Designing a nanobody against a PadR family regulator

The target was a DNA-binding transcriptional regulator of the PadR family, from Halobacteria. The binding site combined a helical surface with two strands and the short loop that joins them.

Target sequence: MTKFLQSGRRRDLCVLLADAGELSGQQLKTRLEAHYDEHLDPKSFYGTLDALVDSGFLDVRTEGLADRYSLTDGGRRRLDEHVAWVHEHVDAE

Starting nanobody (VHH): QLQLVESGGGLVQAGGSMRLSCAASRNFDIYAMGWHRQAPGKQRELVAKIRFTTPYYADSVKGRFTISRDNTKNTVYLQMNSLKVEDTAVYYCAAITFTGGPYYWGQGTQVTVSS

Residues are numbered sequentially along each chain, without an antibody numbering scheme. All structures and changes in binding were computed, not measured.

In the starting model, the nanobody's His36, Lys49, Ile96 and Tyr103 surrounded Leu65 in the target's loop, while its Arg51, Phe52 and Phe98 met Tyr46 on a target helix. Each variant was built on and compared with the baseline, meaning the best design up to that point.

1. Y56Q decreased predicted affinity. Tyr56 in CDR2 had rested against the target's Thr62, and with glutamine there the nanobody could not be placed reliably. Glutamine's flexible, polar side chain may have suited this spot beside a strand poorly.

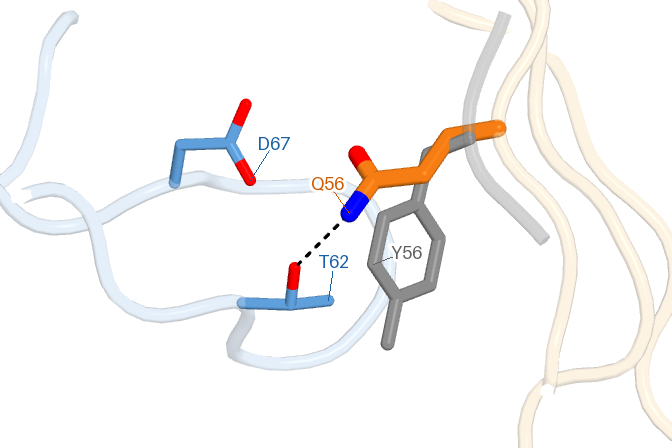
Y56Q near the target's Thr62 and Asp67, with the old side chain in gray, the new one in orange and target residues in blue. The close-ups each come from a single predicted structure, whose polar contacts are dashed; the text follows the consensus of the predictions, so the two can differ.

2. F98Y left predicted affinity about the same and was not kept. Either ring at this CDR3 position lay against the target's Pro42 and Tyr46, with a backbone hydrogen bond to Tyr46. The added hydroxyl apparently found nothing useful to do.

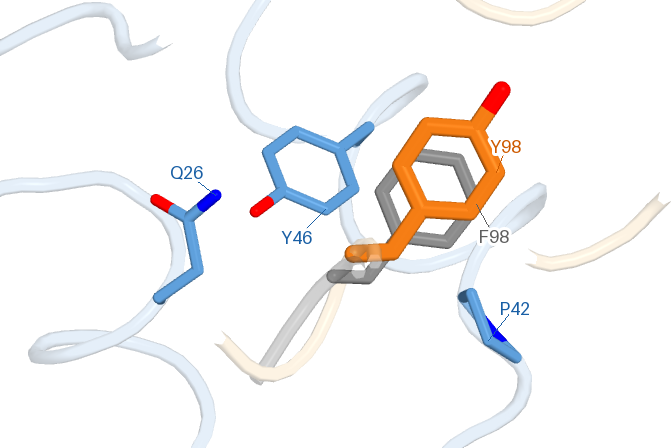
F98Y with the target's Gln26, Pro42 and Tyr46.

3. With G34A, predicted affinity decreased. Gly34 in CDR1 had only grazed the target's Leu65, and the variant had no dependable binding geometry. Even a methyl group may have been too much for the space around that leucine.

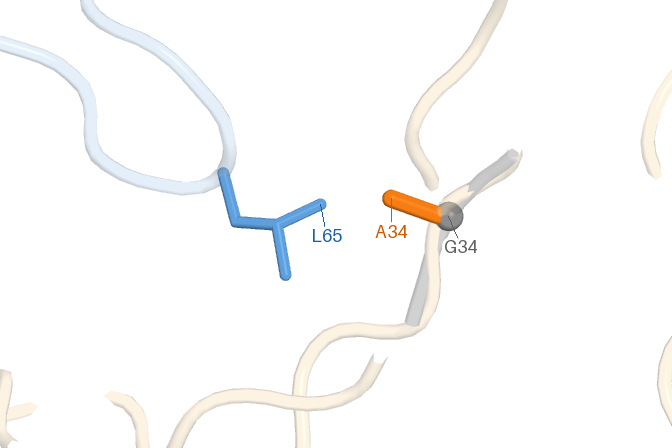
G34A, overlaid on the baseline pose, beside the target's Leu65.

4. The CDR2 pair F52K/Y56H lowered predicted affinity. Phe52 had covered the target's Pro42, Lys43 and Tyr46, while Tyr56 met its Thr62. Replacing a ring with a positive charge near Lys43 was a plausible cost, but the new complex was uncertain and the two effects could not be separated.

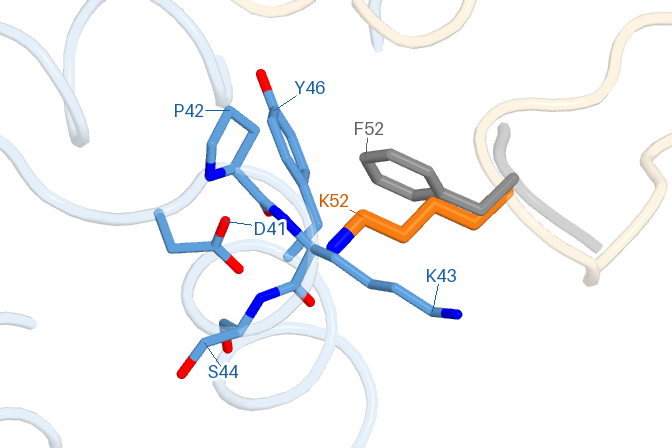
F52K, overlaid on the baseline pose, with target residues including Pro42, Lys43 and Tyr46.

5. Predicted affinity fell with A95Y. Ala95 in CDR3 had made only marginal contact with the target's Leu65. The variant yielded no trustworthy complex, so crowding by the much larger tyrosine was only a likely explanation.

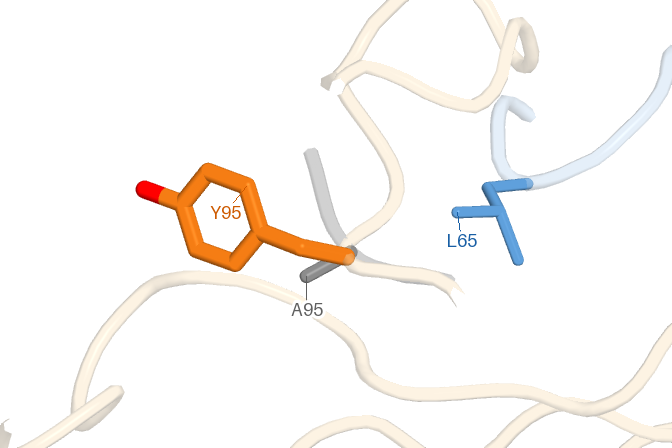
A95Y, superimposed on the baseline pose, near the target's Leu65.

6. Y103E brought a decrease in predicted affinity. Tyr103 in CDR3 had both leaned on the target's Leu65 and hydrogen-bonded to its backbone. Glutamate has neither the ring nor the hydroxyl donor, which probably mattered, although its own contacts could not be assigned.

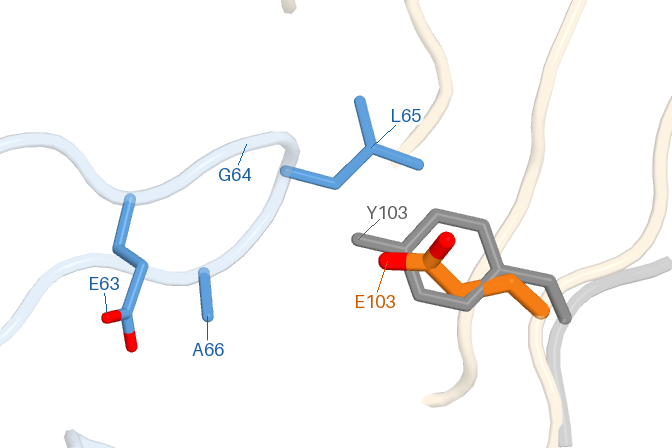
Y103E beside the target's Glu63, Gly64, Leu65 and Ala66.

7. Together in CDR3, T97L/G101D decreased predicted affinity. Thr97 had brushed the target's Gln26, Gly101 had no consistent partner, and the variant's placement was unclear. The contacts did not explain this result.

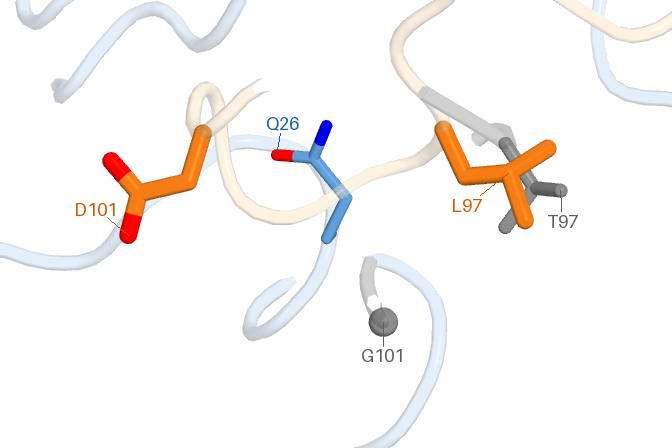
T97L/G101D, overlaid on the baseline pose, with the target's Gln26.

8. Predicted affinity held roughly steady with T54L. Thr54 in CDR2 had just reached the target's Asp50, and leucine made no lasting contact. Elsewhere, the nanobody's Tyr31 gained packing against the target's Tyr46, while its Arg51 and Phe52 lost theirs, and Phe52 also left the target's Pro42. The starting design remained the baseline.

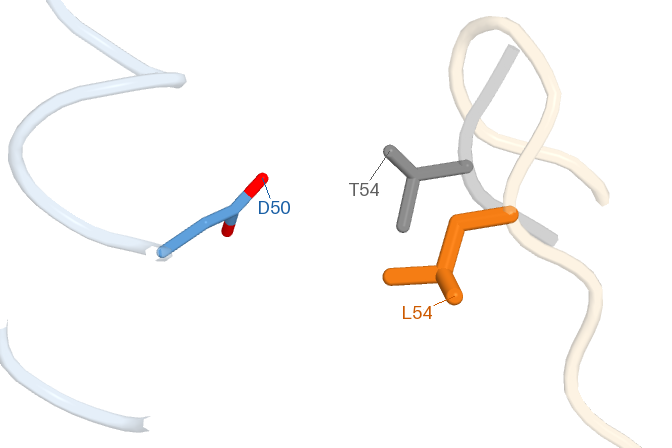
T54L next to the target's Asp50.

9. A32G/G34A reduced predicted affinity. Both CDR1 residues had lightly touched the target's Leu65, and the variant could not be positioned with confidence. Since G34A had been unfavorable alone, the pair revealed little about A32G.

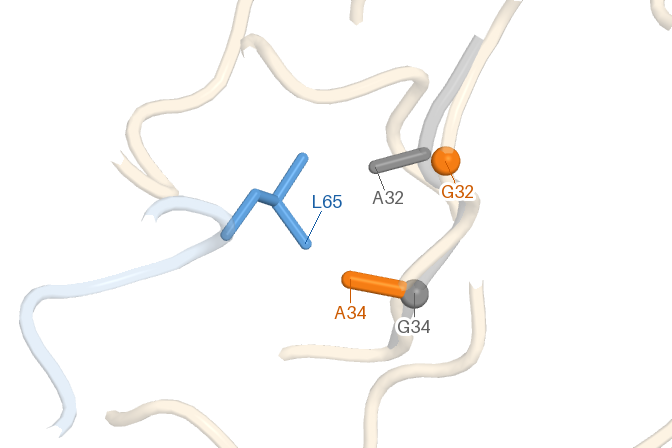
A32G/G34A, superimposed on the baseline pose, near the target's Leu65.

10. Y56T/F98D increased predicted affinity greatly and became the baseline. Thr56 kept only a trace of tyrosine's contact with the target's Thr62. Asp98, like phenylalanine, sat against the target's Pro42 and Tyr46 and made the backbone hydrogen bond to Tyr46, so those contacts needed no ring. The nanobody's Tyr31 gained packing with the target's Gln26 and Tyr46 and a hydrogen bond to its Asp67, while the nanobody's Arg51 and Phe52 lost some packing. A negative charge near the target's Lys29 may have helped, but neither substitution could be credited alone.

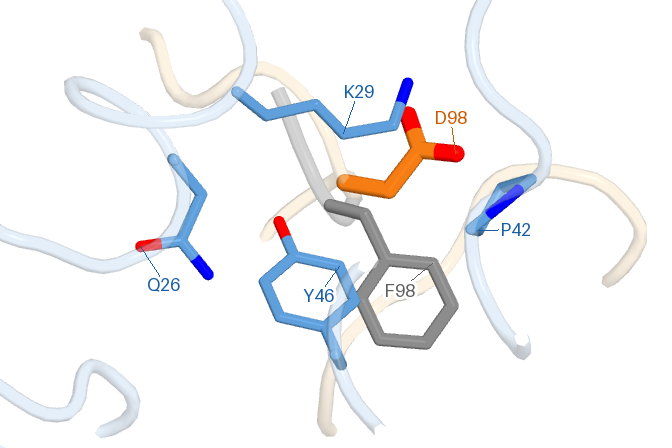
F98D among the target's Gln26, Lys29, Pro42 and Tyr46.

11. T54K made no appreciable difference to predicted affinity and was dropped. Thr54 had no stable target contact in this baseline, and lysine merely skimmed the target's Asp50, forming no salt bridge despite the opposite charges. The nanobody's Phe52 regained contact with the target's Pro42 and Lys43, without evident benefit.

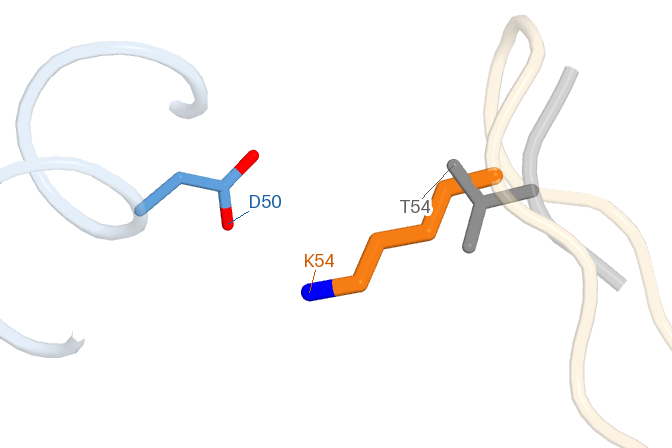
T54K next to the target's Asp50.

12. With G100V, predicted affinity was essentially unchanged, so the baseline stayed. Gly100 in CDR3 had scarcely met the target's Gln26, whereas valine packed against Gln26 and Gln27 and made a backbone hydrogen bond to Thr30. Other contacts formed too, although the nanobody's Tyr31 lost its packing on Gln26. Additional contacts did not guarantee a better prediction.

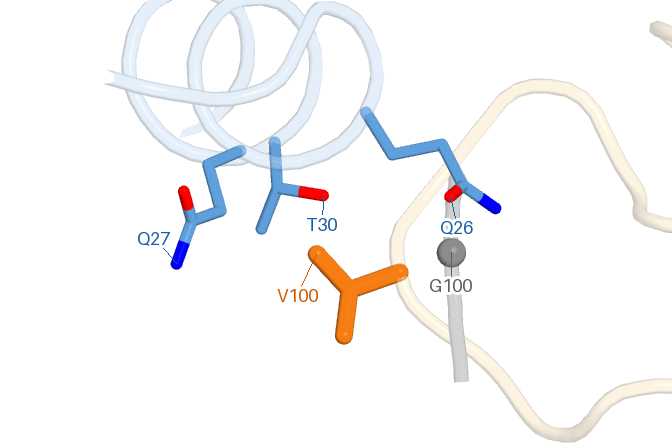
G100V with the target's Gln26, Gln27 and Thr30.

13. A32T produced a large increase in predicted affinity and was carried forward. Alanine at this CDR1 position had hardly reached the target's Leu65, but threonine packed against it, suggesting that a small branched side chain filled a gap. The nanobody's Ile30 and Phe52 also gained contact with the target's Pro42, and its Arg51 with the target's Tyr46. The nanobody's Tyr31 lost the contacts it had acquired in variant 10, so they appeared dispensable.

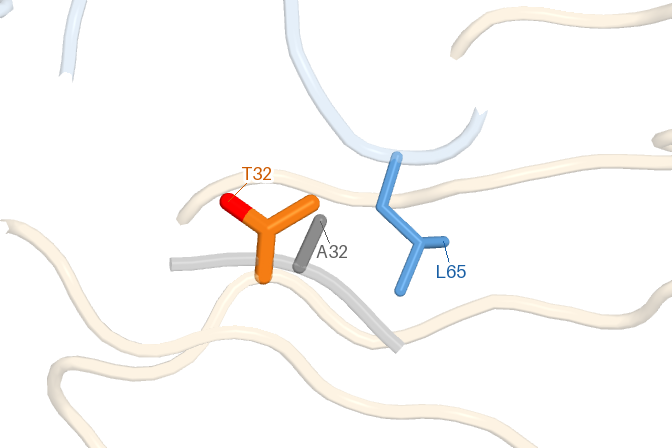
A32T beside the target's Leu65.

14. Predicted affinity decreased sharply with K49Y/D98F. Lys49 in CDR2 had hydrogen-bonded to the backbone of the target's Gly64, Leu65 and Ala66, lain against Leu65 and formed a salt bridge with Asp67. Asp98 by now had its own salt bridge, to the target's Lys29. Aromatic rings could replace neither charge pair, a likely reason for the drop, but no reliable complex emerged and each substitution's share was unknown.

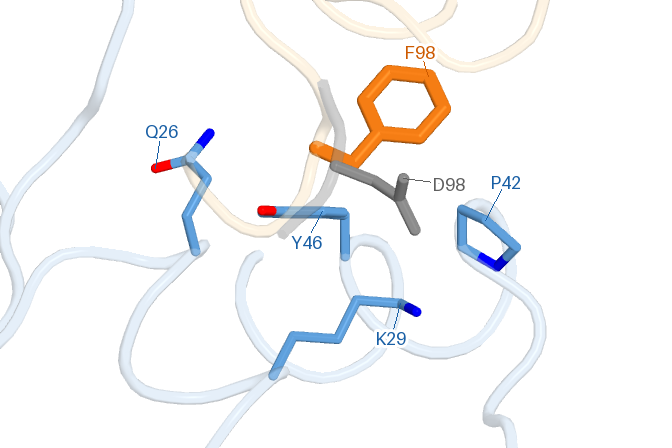
D98F, overlaid on the baseline pose, with the target's Gln26, Lys29, Pro42 and Tyr46.

15. G100N increased predicted affinity and joined the baseline. Where glycine had only brushed the target's Gln26, asparagine nestled against Gln27 and Thr30, hydrogen-bonded to the Gln27 backbone and made a backbone hydrogen bond to Thr30. The nanobody's Ile96 also reached the target's Ala66. Valine had gained those last two interactions without benefit, so the polar amide and its bond to Gln27 may have made the difference.

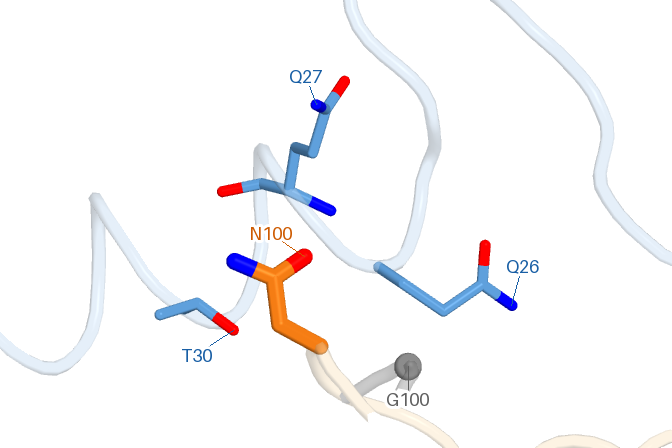
G100N with the target's Gln26, Gln27 and Thr30.

16. R51E/I96F caused a large decrease in predicted affinity. Arg51 in CDR2 had lain against the target's Tyr46 and formed a salt bridge with Asp50, while Ile96 in CDR3 fitted among the target's Gln26, Leu65 and Ala66. Glutamate might have been repelled by Asp50, and phenylalanine might have been too bulky, but the modelled complex was too uncertain to confirm either.

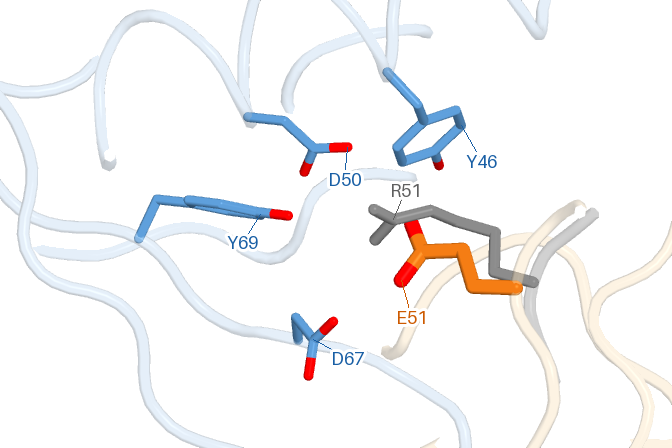
R51E, overlaid on the baseline pose, with the target's Tyr46, Asp50, Asp67 and Tyr69.

The best design overall was variant 15, carrying A32T/Y56T/F98D/G100N. Its interface was modelled with confidence, and its predicted affinity was far above that of the start.

Final sequence: QLQLVESGGGLVQAGGSMRLSCAASRNFDIYTMGWHRQAPGKQRELVAKIRFTTPTYADSVKGRFTISRDNTKNTVYLQMNSLKVEDTAVYYCAAITDTNGPYYWGQGTQVTVSS

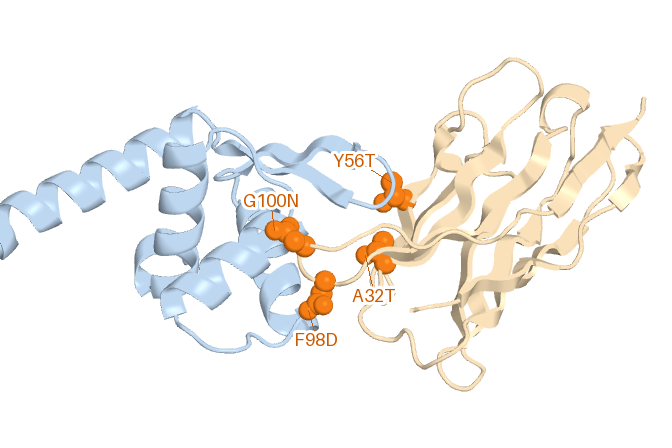
The whole final complex, with the target in pale blue, the nanobody in pale orange and side chains that differ from the start as orange spheres.

The predictions favored a binder that fitted closely around the target's Leu65, using a small branched Thr32 alongside His36, an aliphatic Ile96 and an aromatic Tyr103, with Leu46 against the neighboring target Gly64. A positive Lys49 held that loop's backbone and paired with the target's Asp67.

On the helices, the models favored complementary charges, with the nanobody's Arg51 facing the target's Asp50 and its Asp98 facing Lys29, although Asp98 was only ever introduced together with Thr56. The nanobody's hydrophobic Ile30 and Phe52 covered the target's Pro42, and its polar Asn100 supplied hydrogen bonds at the target's Gln27 and Thr30.

Neither substitution at nanobody position 54 mattered much. The predictions argued against added bulk at positions 34 and 95, glutamine at 56 and glutamate at 103. Less directly, the paired substitutions warned against removing the positive charges at 49 and 51, losing the ring at 52 or enlarging the side chain at 96.